The target is an Abi family protein from Staphylococcus carnosus.

Target sequence: MKDINAIKTYLKTSKESKPYLSCKEQVILLKDRGLIIDNEEFALLQLEIISYYSLINAYSHFFKDKDNDHFVENTHFRDLFHCYQNDMRLKIMLKTLEEMIYMH

Starting nanobody, numbered sequentially along the chain: QVQLVESGGGLVRTGGSLRLSCAASGSTVKYPFMKWYRQAPGLQREWIATISRKGNTDYASSVEGRFTGSRENEETVYLYLNNLEPEDTAVYYCEVVLVRRDESYWGQGTQVTVSS

Structure prediction before any mutation:
């Protein structure tokens, strides 16, 4: 016989995968995980422009403990942003070289 | 398995106050990330408040200054609704976010009705 209380609780609760988090909530989450954010307005803007996936998920494993839940001590938002910037500078340089080769 | 119960709704006059609660149990994550939403009939669900794992809060502009969220403990958060207006009439929902598991849980909500 099924537990009546467990059935009632299940009926009151629904589960959802991949919940939505706003950029403000993403900043709060990052701080909860130990990321130092020196300038919140800048971080909010970059998360809006670049996205959490492209900026945080793409580079965070370089700065996290083995379990991927908490940033190592003294990790700053700008450390992740610098990784992004360097990748973008490399991509621009490679595209420029391709255009120069194509023109010849 | 997460067990989630919202409560504290009811009928109140304009200018009145209510305290809603969201109790989440069965979670392996201490101090889960918790959010409040509301939905009036025929409208889209509206985010209104967030209470982080460490008790940091954020509010929608429509309720800021009138509503206050707080964390009681690792399983329970409150939402204090003050200076209520008829436009605040809605079913209020709590979402418990288990960020490490990339999932969330919702209750069935609690009705708040504000009369003139």
């Amino acid at each position: 016989m099924k537990d009546i209380n467990a059935i009632k609780t299940y009926l009151k609760t629904s589960k959802e995968s991949k919940p939505y988090l706003s950029c403000k909530e993403q900043v709060i989450l990052l701080k909860d995980r130990g990321l130092i954010i020196d300038n919140e307005e800048f971080a909010l803007l970059q998360l809006e422009i670049i996205s959490y996936y492209s900026l945080i998920n793409a580079y965070s494993h370089f700065f996290k403990d083995k379990d991927n839940d908490h940033f190592v001590e003294n990790t700053h938002f700008r450390d992740l942003f610098h990784c992004y910037q360097n990748d973008m500078r490399l991509k621009i340089m490679l595209k420029t070289l391709e255009e120069m080769i194509y023109m010849h | 398995q997460v067990q989630l119960v919202e409560s504290g709704g009811g009928l109140v006059r304009t200018g009145g106050s209510l305290r809603l609660s969201c109790a989440a149990s069965g979670s392996t994550v201490k101090y889960p990330f918790m959010k409040w939403y509301r939905q009036a009939p025929g409208l889209q669900r509206e985010w209104i408040a967030t209470i982080s794992r460490k008790g940091n809060t954020d509010y929608a502009s429509s309720v800021e200054g009138r509503f206050t969220g707080s964390r009681e403990n690792e399983e329970t958060v409150y939402l204090y609704l003050n200076n209520l207006e008829p436009e605040d009439t809605a079913v209020y929902y709590c979402e418990v976010v288990l960020v490490r598991r990339d999932e969330s849980y919702w209750g069935q909500g609690t009705q708040v009705t504000v009369s003139s």

Every structure and every effect on binding described here is computed from a model of the interface, not measured.

Scoring T50G/S52D/N56R, all in the binder's CDR2, suggests far poorer binding to the target. In the starting design, T50 hydrogen-bonds to target E25, S52 does the same with target D32, and N56 only grazes target I28 and D32. The variant cannot be placed reliably. Removing the T50 hydroxyl and bringing a carboxylate up to target D32 are both plausible causes. The starting design remains the baseline.

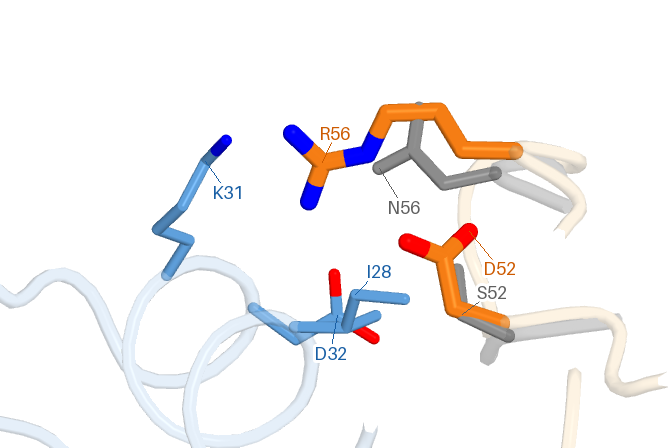
N56R and S52D overlaid on the baseline pose near target I28, K31 and D32, with old side chains gray, new ones orange and target residues blue. Here and below, any dashes link polar atoms that lie close in one sampled model; the description keeps to bonds found in a majority of the models.

With R100S/D102R in CDR3, the predicted association with the target seems to hold. S100 gives up the packing of R100 against target D69. R102 loses the salt bridge to target K18 but keeps the backbone hydrogen bond to it, so the main chain may matter more here than the charge. Neither mutation is carried forward.

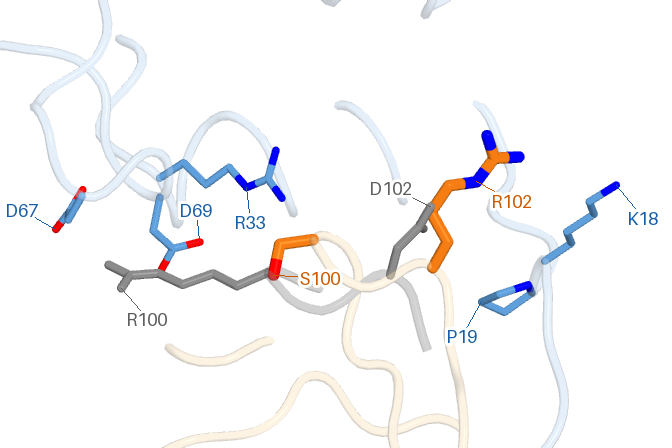
D102R and R100S with target K18, P19, R33 and D69.

The D102W/S104P variant is predicted to bind far less strongly, and is set aside. In the baseline, these CDR3 residues pair backbone to backbone with target K18 and E16, respectively. No dependable complex emerges for the variant. Proline has no amide hydrogen and probably disrupts this strand-like pairing, though the bulky tryptophan may contribute.

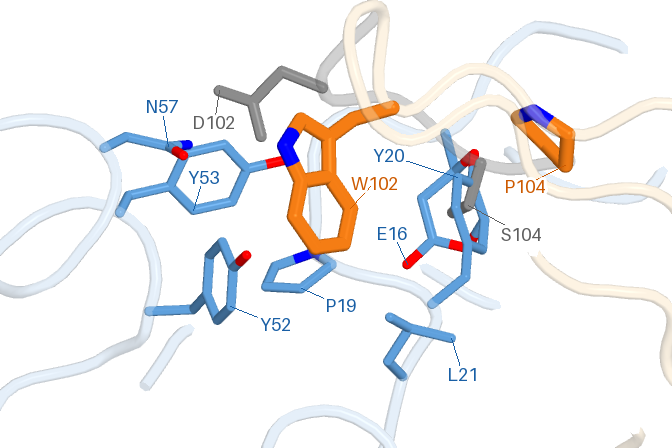
D102W and S104P with target E16, P19, Y20 and L21.

If we introduce K35L/Y105K, we see much looser predicted binding, so the baseline stays. Binder K35 forms a salt bridge with target E25 and a hydrogen bond to the backbone of target Y20, and a leucine side chain can make neither. Binder Y105 rests on target T13 and K15, where a lysine could meet repulsion. Both explanations are inferences, since the variant's pose is uncertain.

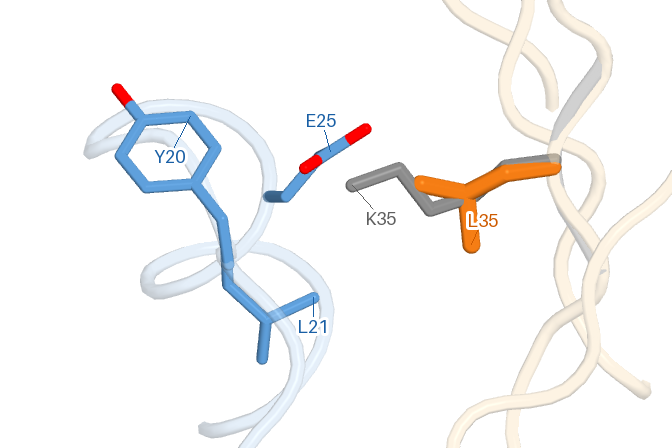
K35L overlaid on the baseline pose near target Y20, L21 and E25.

Scoring F33L/R53A/D102R suggests essentially unchanged binding. In CDR1, position 33 trades target L21 and E25 for L29. In CDR2, A53 keeps the backbone hydrogen bond to target D32, which needs no arginine side chain. R102 now only brushes target K18, while binder K54 gains a backbone hydrogen bond to target D32. Gains and losses may cancel, and the baseline is retained.

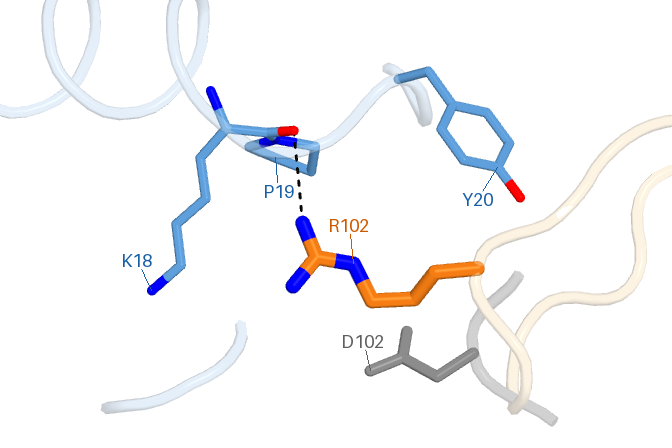
D102R with target K18, P19 and Y20.

With R100G/Y105D, the modelled association deteriorates sharply, and both mutations are dropped. They remove the CDR3 side chains that lie against target D69 and against target T13 and K15, and no trustworthy pose remains. Because R100S was tolerated, the likelier causes are replacing the aromatic ring at 105 with an acid, or making the loop floppier with glycine.

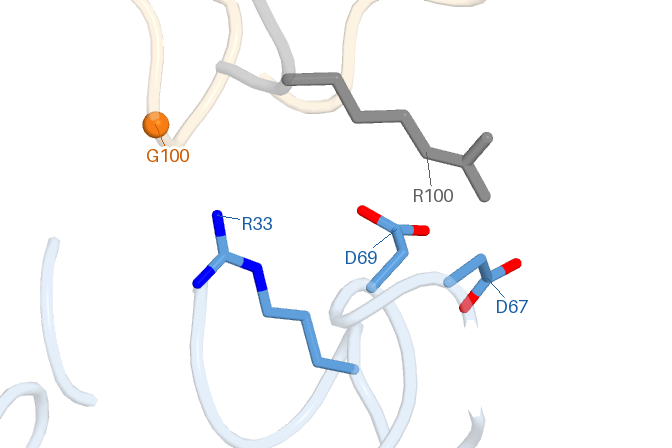
R100G overlaid on the baseline pose near target R33, D67 and D69.

The T28G/R53A/R100S variant is expected to bind more strongly, and becomes the baseline. Binder position 28, in CDR1, has no lasting target contact before or after. A53 retains its backbone bond to target D32, and S100 only skims target D69. The pose shifts, moving binder V97 and S104 from target P19 to Y20. These contacts do not clearly explain the gain, and no single mutation can be credited.

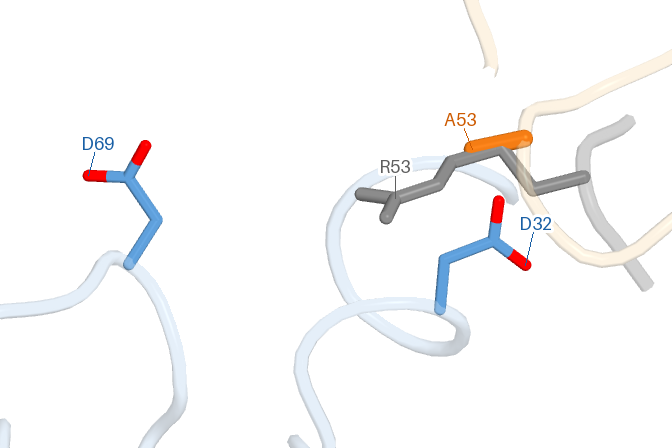
R53A with target D32 and D69.

Introducing K35I/N56K/D102M gives much looser predicted binding, and the baseline stands. In that baseline, K35 and D102 form salt bridges with target E25 and K18, and N56 hydrogen-bonds to target D32. The variant finds no convincing placement. Since the bridge at 102 was dispensable earlier, suspicion falls more on losing K35, though the other mutations are not cleared.

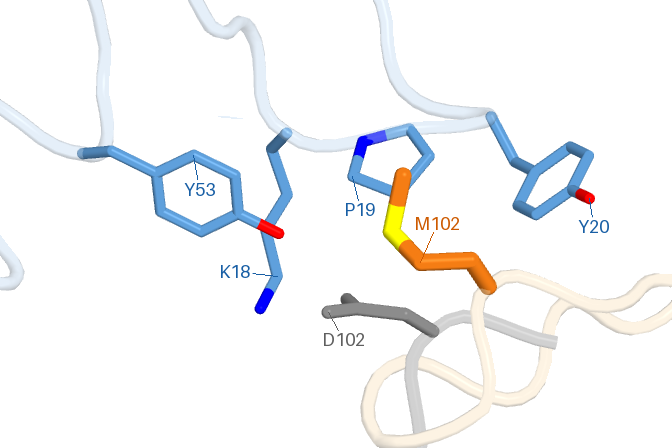
D102M overlaid on the baseline pose near target K18, P19 and Y20.

Scoring A53K/N56H/D58E suggests poorer binding, so these CDR2 mutations are not kept. K53 preserves the backbone bond to target D32, but H56 exchanges its predecessor's hydrogen bond for packing against target I28 and K31. The longer E58 touches target K24 and I28 without the former salt bridge to K24. The pose shifts and CDR3 loses packing on target P19 and Y20, which may outweigh the new contacts.

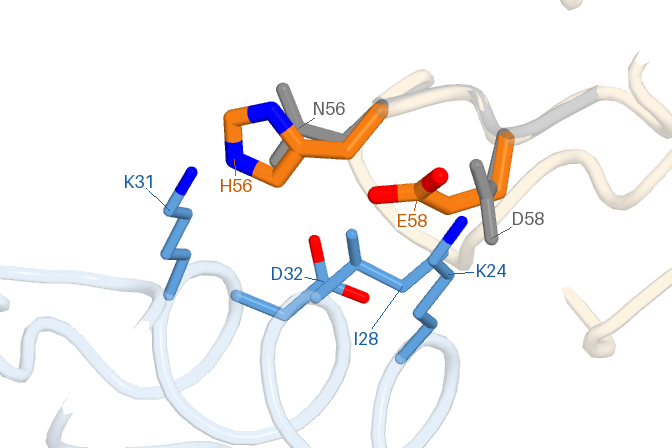
N56H and D58E near target K24, I28, K31 and D32, with the old binder overlaid on the new pose.

With P32A/N56Y, the predicted association seems to improve, and both mutations join the baseline. Y56 gives up the hydrogen bond to target D32 and lies across target I28, K31 and D32, a helical surface that plausibly suits a broad ring. As the pose adjusts, binder V99 reaches target L21 and S100 hydrogen-bonds to target R33. Binder position 32 has no stable contact either way, but removing its proline could help by relaxing CDR1.

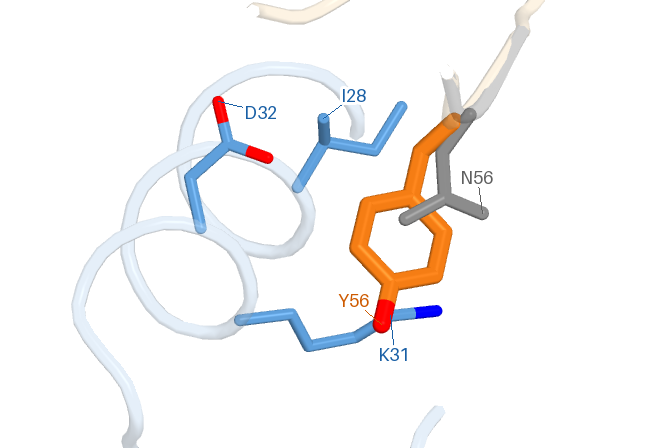
N56Y near target I28, K31 and D32, with the old binder overlaid on the new pose.

The K35I/Y56R/S104G variant is computed to bind far less strongly, and is discarded. It removes the binder's salt bridge to target E25, the ring on target I28 and K31, and the serine side chain against target P19. Its own pose is too uncertain to interpret. Every replacement of K35 so far accompanies a large drop, which suggests an anchoring role without isolating it.

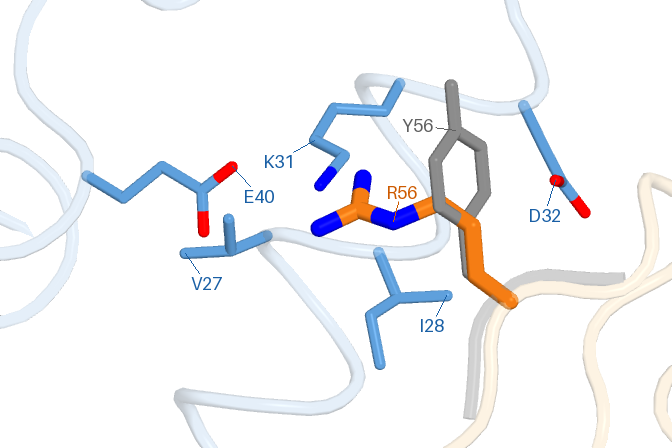
Y56R overlaid on the baseline pose near target I28, K31 and D32.

If we introduce D58F/Y105Q, the modelled binding is much looser, leaving the baseline as it is. F58 spreads from target K24 onto E25 and I28, but the pose shifts, and binder K54 and S100 lose hydrogen bonds to target D32 and R33. The added bulk may push the binder out of register. Position 105 has no persistent contact in either model, so its share is unclear.

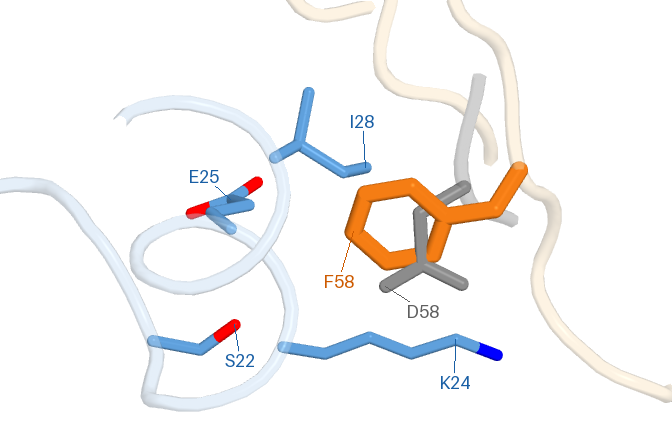
D58F with target S22, K24, E25 and I28.

Scoring T50R/E95D suggests far poorer binding, and neither mutation is adopted. Binder T50 sits against target E25 and hydrogen-bonds to it, while E95 in CDR3 only grazes target P19. The variant yields no reliable pose. Arginine complements the charge of target E25 but may be too long for the space threonine fills, and an effect of shortening E95 cannot be excluded.

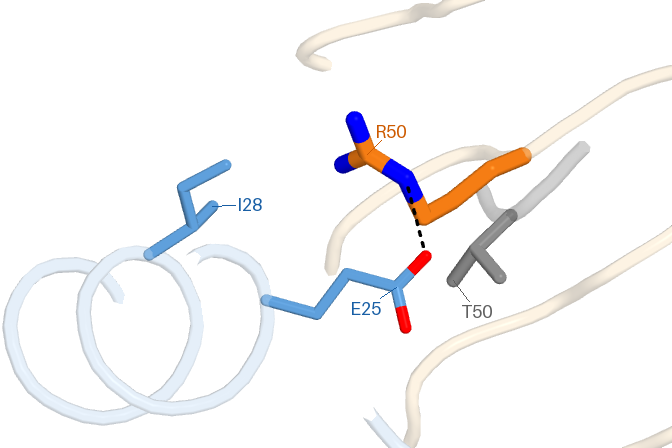
T50R with target E25 and I28.

With F33L/S52G, the computed association appears to improve, making this design the baseline. L33 keeps target L21 but releases I28 and L29, and G52 loses the serine's hydrogen bond to target D32. Elsewhere, binder K35 regains packing on target E25, and framework residues W47 and L4 regain hydrogen bonds to target E25 and T13. The smaller side chains may let the surrounding interface seat better.

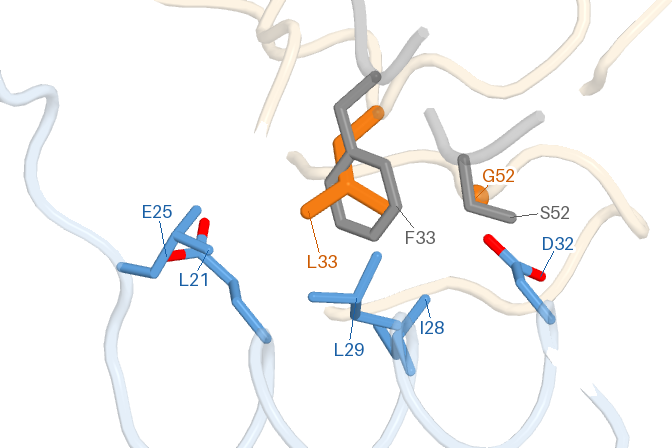
F33L and S52G with target L21, E25, I28, L29 and D32.

The V99I/Y105F variant is predicted to bind less strongly, and is not carried forward. Position 99 still rests on target L21 and L29, and position 105 on target T13 and K15. The contacts therefore leave the loss unexplained, although the extra methyl group or the missing hydroxyl could subtly alter the fit.

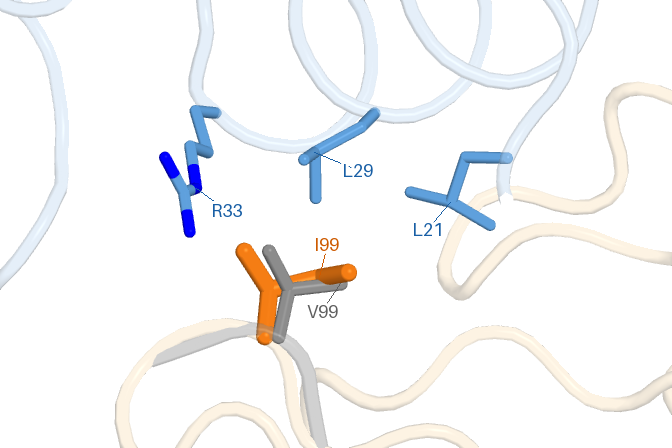
V99I with target L21, L29 and R33.

Introducing L33P/A53V/E95R gives much looser predicted binding, so the baseline is unchanged. There, L33 contacts target L21, A53 lies against target D32, and E95 sits near the like-charged target E16. The variant cannot be positioned with confidence. Arginine might relieve that repulsion, but its bulk, a backbone distorted by proline or crowding by valine could each cost more.

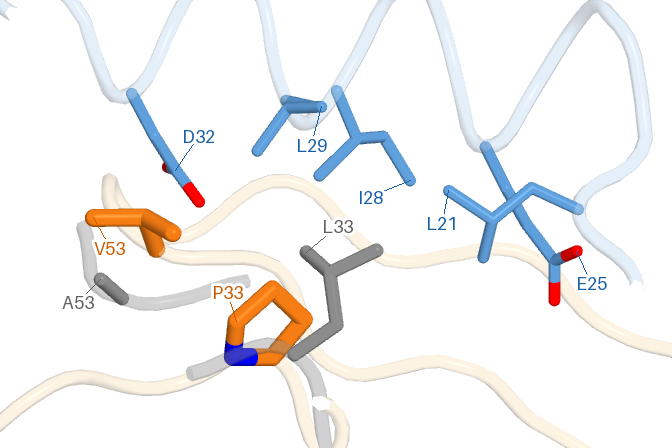
L33P and A53V overlaid on the baseline pose near target L21, I28, L29 and D32.

The best design overall carries T28G/P32A/F33L/S52G/R53A/N56Y/R100S. It is predicted to bind far better than the starting nanobody, with moderate confidence in the modelled interface.

Final sequence: QVQLVESGGGLVRTGGSLRLSCAASGSGVKYALMKWYRQAPGLQREWIATIGAKGYTDYASSVEGRFTGSRENEETVYLYLNNLEPEDTAVYYCEVVLVSRDESYWGQGTQVTVSS

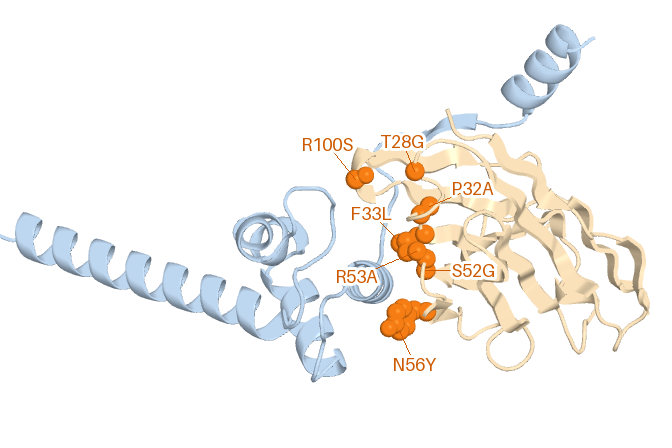
The final complex, with the target pale blue, the binder pale orange and side chains that differ from the start as orange spheres.

The predictions favor a binder that surrounds target E25 with polar partners: lysine at 35 for a salt bridge, and W47 and a compact T50 for hydrogen bonds. They also favor an intact backbone at binder positions 102, 104 and 106, pairing with target K18, E16 and S14. Alongside that stretch, binder E103 offers an acid to target K15, and Y105 covers target T13 and K15. Modest hydrophobic side chains, binder L33, V97 and V99, suit the patch formed by target P19, L21 and L29.

Along the target helix, the favored combination has tyrosine at 56 over target I28 and K31, aspartate at 58 beside target K24, and small residues at 52 and 53, with the backbones of 53 and 54 bonding to target D32. The binder's arginines at 53 and 100 appear dispensable.

The predictions argue against replacing binder K35, T50 or Y105, and against proline at 33 or 104, an acid at 52, a positive charge at 56 or a larger residue at 58. All of these mutations come in combinations, so each preference is an inference, firmest where the pattern repeats.